The target is a CheY-like chemotaxis protein from Pseudomonadota, possibly a single domain of a larger protein. Its binding site combines helical surface with neighboring loops, and the binder is a 66-residue minibinder. Structures and binding changes alike are computer predictions, not laboratory measurements.

Target sequence: MTDQNTIGCAMIVDDEPFDQMMYERILKRSGLVDQVIGFQYAAEALDYLARPDRSKVDVIFLDINMPRMNGFEFLEAANRDLGPAFVKVCVVMLTTSIAPEDRARAASYDAVRDFISKPLGKDDVVHVANLLAEVQ

Starting binder: SRAERLRARVIEVLAGILSESQRRALEQAPDEESLGDVVDDIDVELYDALTPEKRREMIEIMRELP

Predicted starting complex, target first:
Amino acid sequence: MTDQNTIGCAMIVDDEPFDQMMYERILKRSGLVDQVIGFQYAAEALDYLARPDRSKVDVIFLDINMPRMNGFEFLEAANRDLGPAFVKVCVVMLTTSIAPEDRARAASYDAVRDFISKPLGKDDVVHVANLLAEVQ
Amino acid sequence: SRAERLRARVIEVLAGILSESQRRALEQAPDEESLGDVVDDIDVELYDALTPEKRREMIEIMRELP
């Protein structure tokens, strides 16, 4: 019996509107993702996550290089401000960075489960869905 | 048809950055679903060559594709 894992809600935090659209399409057309929400500013994503009435977010695809608040600053603020509720959210870094230091730093955050180089591909969506099934 | 209009817009927006094989794939896509598949296979990095106006047009096209 072939079981295919799915993602309920994926959030994209990335300052590039074109990346937002492309990744929304890839996620939606995969057939594995029910809902996609996007934020071009990390602070707005934090405000959303802090709302007590918010929809469940199963995975966050998080870019590192963003103006004002970068991806690592987002992780610091989320850990500080949301605590245990944030640890339940699976964070996947989705970035152009190939620096080993960025990968190592990302891995130091408990919420971060993977590090994917842009561009996000169809196989990456399957991989992330399988990751979620393992941690949930 | 809607597919024909969307195909023409994609080819026009991406003129000059598509490979010959990519352009042929767009031309040969028989319907909106196939056109969306071809568009989704284009490397995201190629869009960096677009002007801001063309990037906005491409976003609008992508919203219309299934």

The site offers the hydrophobic target residues P17, F18, M21, M22 and P119, along with positively charged R25 and R29. The binder meets them with helices 3 and 4 and its C-terminal tail. Each design edits the incumbent, the best binder so far, and is compared with it.

The G36L, V44A and E45T variant is predicted to lose affinity. All three sit in helix 3, where G36 grazes target R25 and R29, V44 rests against target M22 and P119, and E45 skims P119. Alanine could leave a gap and leucine could crowd the arginines, but the variant has no reliable pose to check.

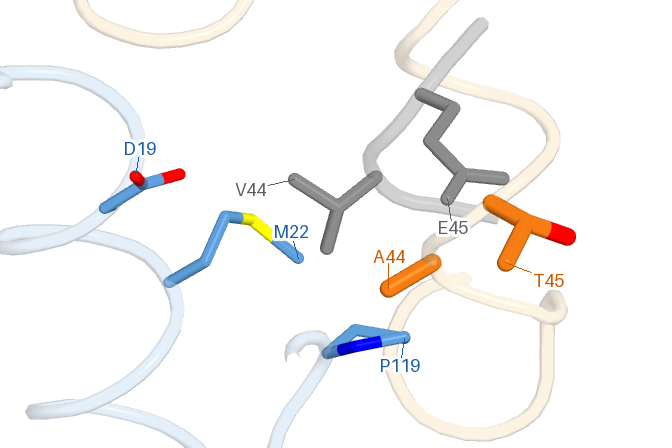
V44A and E45T near target D19, M22 and P119, with old side chains gray, new ones orange and target residues blue. Only one of the repeated predictions is pictured each time, with dashes for its possible hydrogen bonds; only those that persist from model to model count as bonds in the text.

Carrying Y47L, R55Y and M62V, the modelled complex appears about as stable as the incumbent. In helix 3, L47 keeps target F18 but loses M22. In helix 4, Y55 still lies against F18 and adds a hydrogen bond to its backbone, while V62 retains target F18, M21 and M22 but gives up R25. Binder V44 and E45 pick up target F18 and T96, respectively. Gains and losses may cancel, and the incumbent stays.

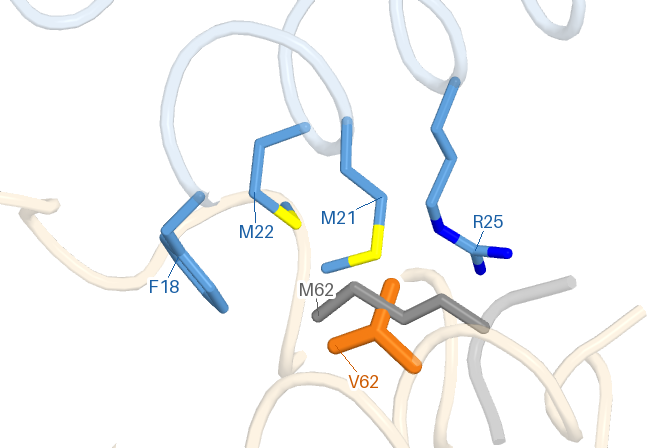
M62V beside target F18, M21, M22 and R25.

With E33Q, R55Y and P66E, the binder is expected to bind less favorably, and its placement becomes uncertain. E33 in helix 3 only brushes target R29, while the terminal P66 makes backbone hydrogen bonds to target R25 and R29. R55Y was tolerated in the previous design, so suspicion leans toward the other two edits.

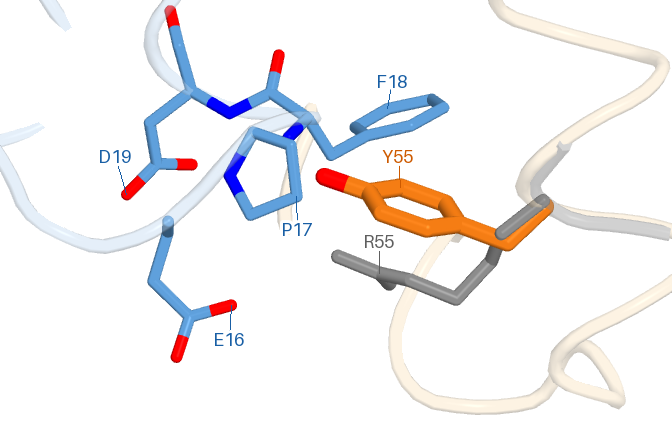
R55Y near target E16, P17, F18 and D19, laid onto the earlier pose.

G36W, D40R and P66E draw a flag for predicted affinity loss. D40 in helix 3 forms salt bridges with target R25 and R29. Arginine would turn that attraction into repulsion, with a bulky tryptophan one turn away. No dependable pose emerges to test this reading.

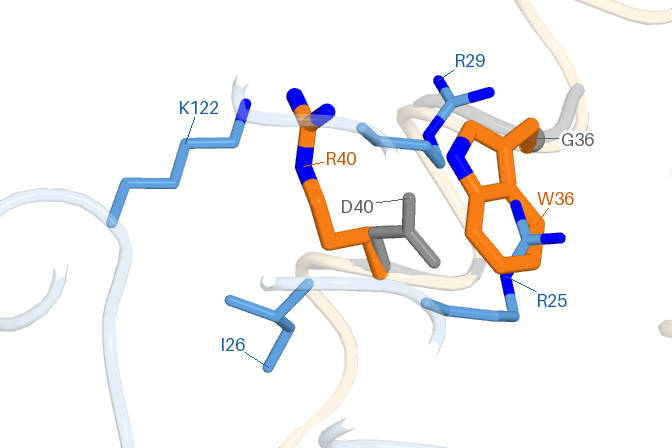
D40R and G36W near target R25, I26, R29 and K122, laid onto the earlier pose.

D40Y and V44E together seem to hurt predicted binding. Tyrosine removes the charge facing the target arginines, and glutamate puts one where valine met hydrophobic M22 and P119 of the target. Either mismatch could explain why the binder finds no convincing position.

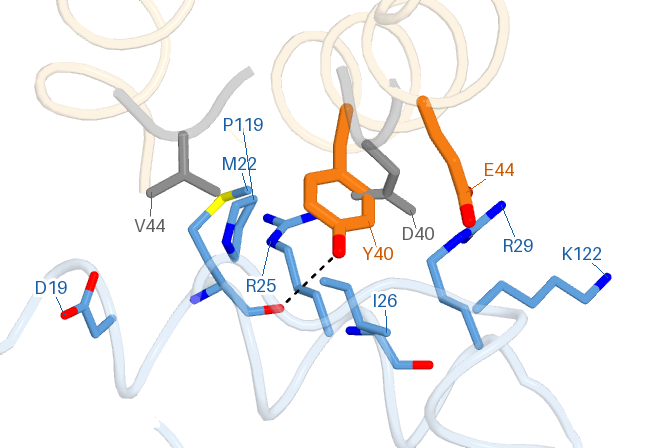
D40Y and V44E among target M22, R25, R29 and P119.

R56D and M62L modify helix 4, and predicted affinity holds roughly steady. Position 56 makes no lasting target contact with either charge. L62 retains target M21, M22 and R25, though it loses F18 and the backbone hydrogen bond to R25. This position apparently accepts several hydrophobic shapes. The incumbent remains the starting binder.

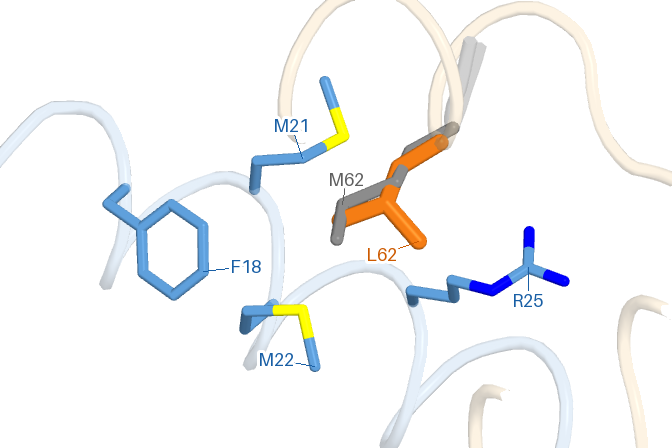
M62L beside target F18, M21, M22 and R25.

The E4D, A8S and R55K variant is predicted to gain affinity. Positions 4 and 8, in helix 1, have no steady contact with the target before or after. K55 lies against target F18 as arginine did, and both offer a hydrocarbon stalk suited to an aromatic ring. The contacts do not explain the gain. All three edits carry forward in the new incumbent.

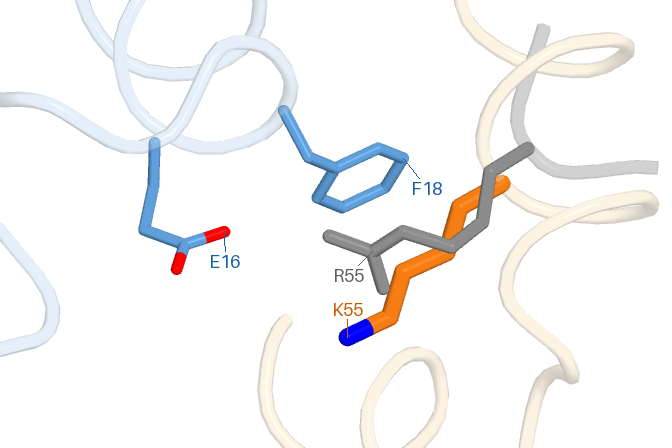
R55K near target E16 and F18.

Carrying L50I and E53R, the modelled complex appears far more stable than the incumbent. In the loop between helices 3 and 4, I50 just reaches target F18, which leucine did not. Position 53, in helix 4, stays out of steady contact.

Other contacts shift. Binder D43 now presses against target F18 and M22, and binder D40 adds packing against target R25. Meanwhile binder V44 loses target P119, and binder M62 loses target M22 and its hydrogen bond to R25. The edits may act indirectly by reseating the helices, although neither can be credited alone. Both join the incumbent.

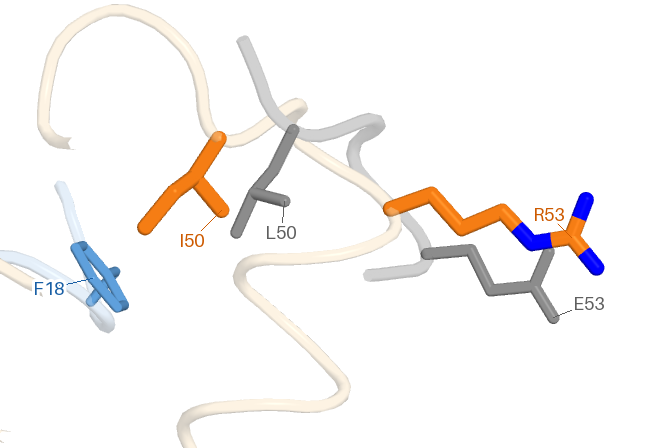
L50I and E53R with target F18, the old binder laid onto the new pose.

With D40A, D41Q and I50R, the binder is expected to bind far less favorably. In the incumbent, D40 pairs with target R25 and R29, and D41 with target K122. The edits neutralize both acids and put a positive charge near target F18. No trustworthy pose results, plausibly because the charges no longer match.

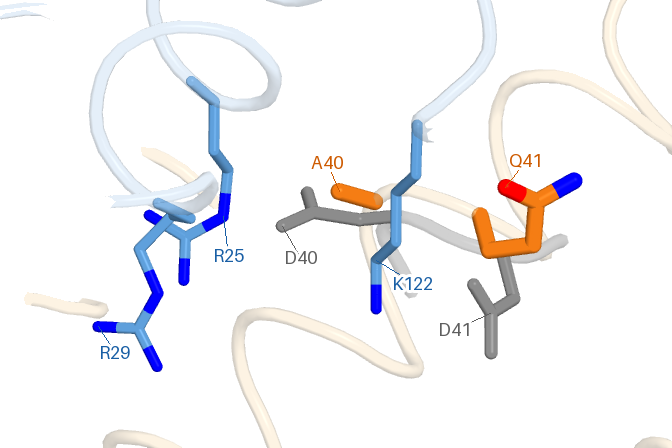
D40A and D41Q near target R25, R29 and K122.

Y47F and P66M are flagged for a large predicted affinity loss, with no credible pose. The incumbent's Y47 nestles among target F18, D19, M22, K118 and P119 and hydrogen bonds to D19. Phenylalanine lacks the hydroxyl for that bond. However, leucine was tolerated here in an earlier background, and the tail edit may contribute too.

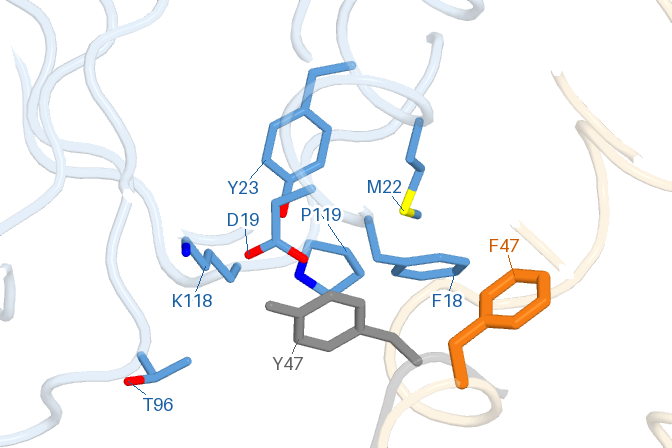
Y47F among target F18, D19, M22, K118 and P119, laid onto the earlier pose.

V44A, K55L and L65N seem to hurt predicted binding severely. V44 covers target M22, K55 touches target F18, and the backbone of L65 in the tail hydrogen bonds to target R25. Alanine at 44 again appears in a losing design, hinting that the bulk matters, but an unresolved pose leaves the cause open.

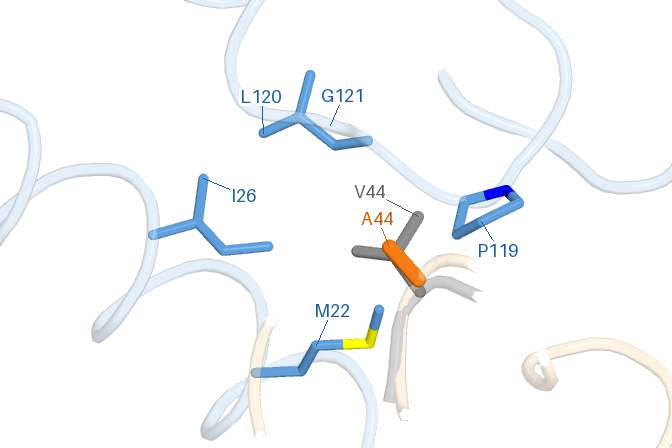
V44A near target M22, I26 and P119, laid onto the earlier pose.

Y47H and I50L modify the binder next, and its predicted affinity falls. H47 keeps the hydrogen bond to target D19 and contact with M22, K118 and P119, but loses F18. L50, the original residue, now packs against target F18. Keeping the D19 bond is evidently not enough, though either edit could be responsible.

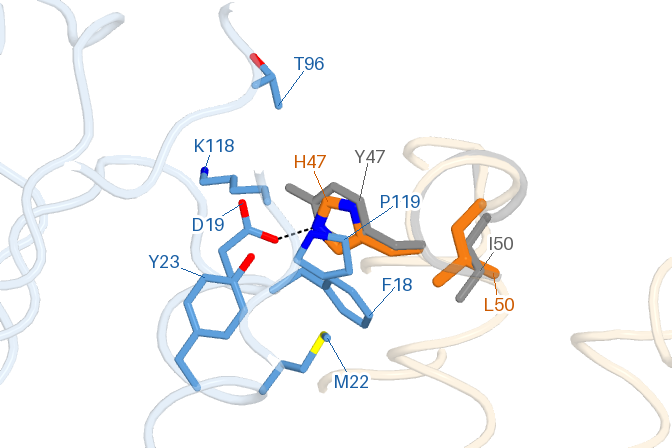
Y47H and I50L near target F18, D19, M22 and P119.

The K55R and P66A variant is expected to keep about the incumbent's affinity. R55 touches target F18 just as lysine does, casting doubt on lysine as the source of the earlier gain. A66 merely grazes target R25, losing both backbone hydrogen bonds. The bond from binder L65 to target R25 and the salt bridge from binder E33 to target R29 also disappear, so these links look dispensable here. The incumbent stays.

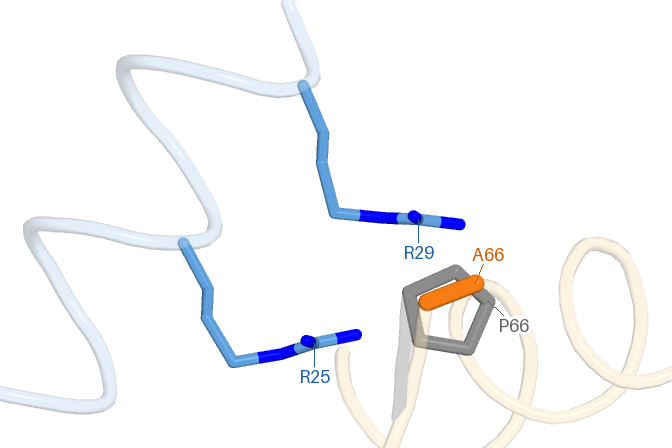
P66A beside target R25 and R29.

Carrying V44L, M62S and P66A, the modelled complex appears less stable. L44 reaches beyond target M22 to I26, P119 and G121. S62 keeps target M21 and gains a backbone hydrogen bond to R25, but no longer packs against F18 or R25. P66A brings the same losses it did when tolerated. Small, polar serine may cover the site poorly, or leucine may crowd it, since more contacts need not mean a better fit.

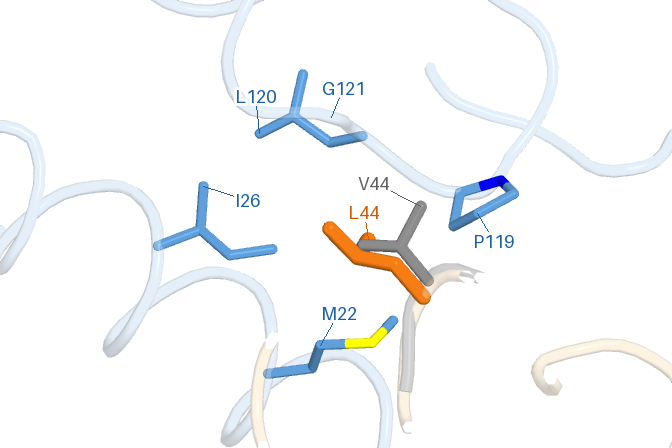
V44L among target M22, I26, P119, L120 and G121.

With D37N, M58W and I59M, the binder is predicted to bind far less favorably. In helix 3, N37 trades a salt bridge with target R29 for a hydrogen bond. In helix 4, W58 still meets target F18, and M59 adds target M21 to P17 and F18. Binder D40 and D43 lose packing against target R25 and F18, respectively, and binder E33 loses its backbone bond to target R29. Weaker charge pairing and added bulk may both unsettle helix 3.

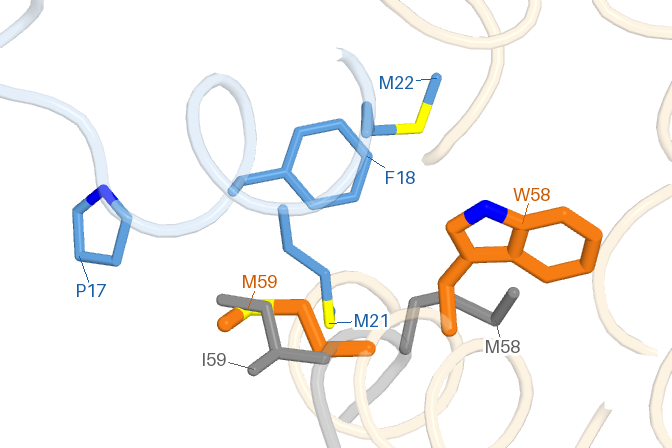
I59M and M58W against target P17, F18, M21 and M22.

D41E and L65F raise a flag for a large predicted affinity loss. E41 keeps its charge yet loses the salt bridge to target K122, suggesting that length matters. F65 packs against target R25 in place of leucine's backbone hydrogen bond. Because that bond was lost earlier at no clear cost, the missing salt bridge or the new ring is the likelier cause.

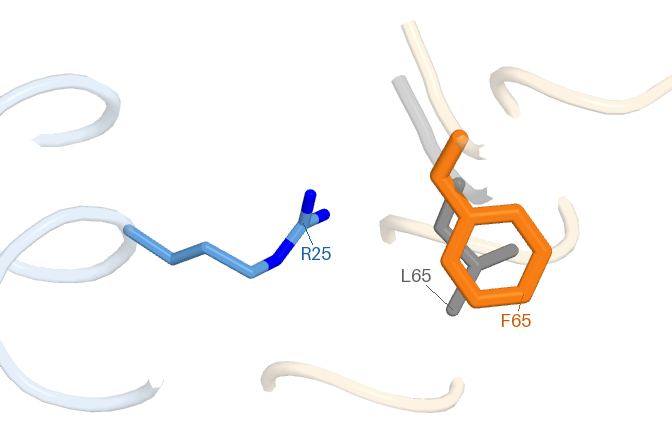
L65F beside target R25.

The best design is therefore the incumbent carrying E4D, A8S, L50I, E53R and R55K. It has a confident modelled interface and is predicted to bind far better than the start.

Final binder: SRADRLRSRVIEVLAGILSESQRRALEQAPDEESLGDVVDDIDVELYDAITPRKKREMIEIMRELP

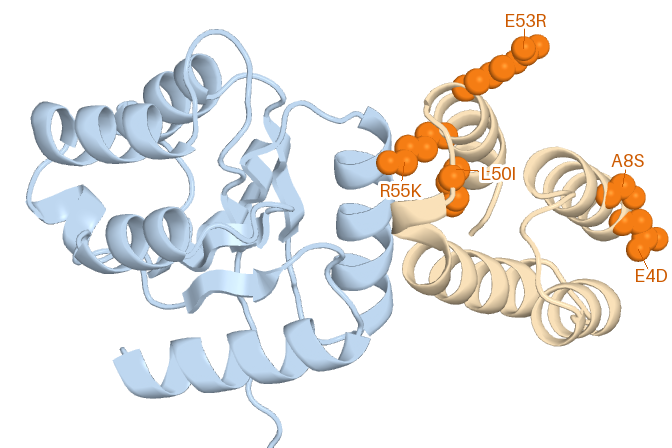
The final complex, target pale blue and binder pale orange, with side chains that differ from the start as orange spheres.

For this target, the predictions favor acids at binder positions 37, 40 and 41, preferably aspartate, facing target R25, R29 and K122. Beside them they favor hydrophobic cover for target F18, M21 and M22: valine at 44, tyrosine at 47 also reaching target D19, methionine at 58, isoleucine at 59, and a medium-sized hydrophobic residue at 62. Lysine or arginine serves at 55, and I50 with R53 is worth keeping as a pair.

The predictions disfavor neutralizing or reversing those acids, shrinking or charging position 44, making 62 small and polar, and adding bulky aromatics at 36, 58 or 65. At 66, alanine is tolerated, while glutamate and methionine appear only in losing designs. Because edits came in groups, these preferences remain inferences about individual positions.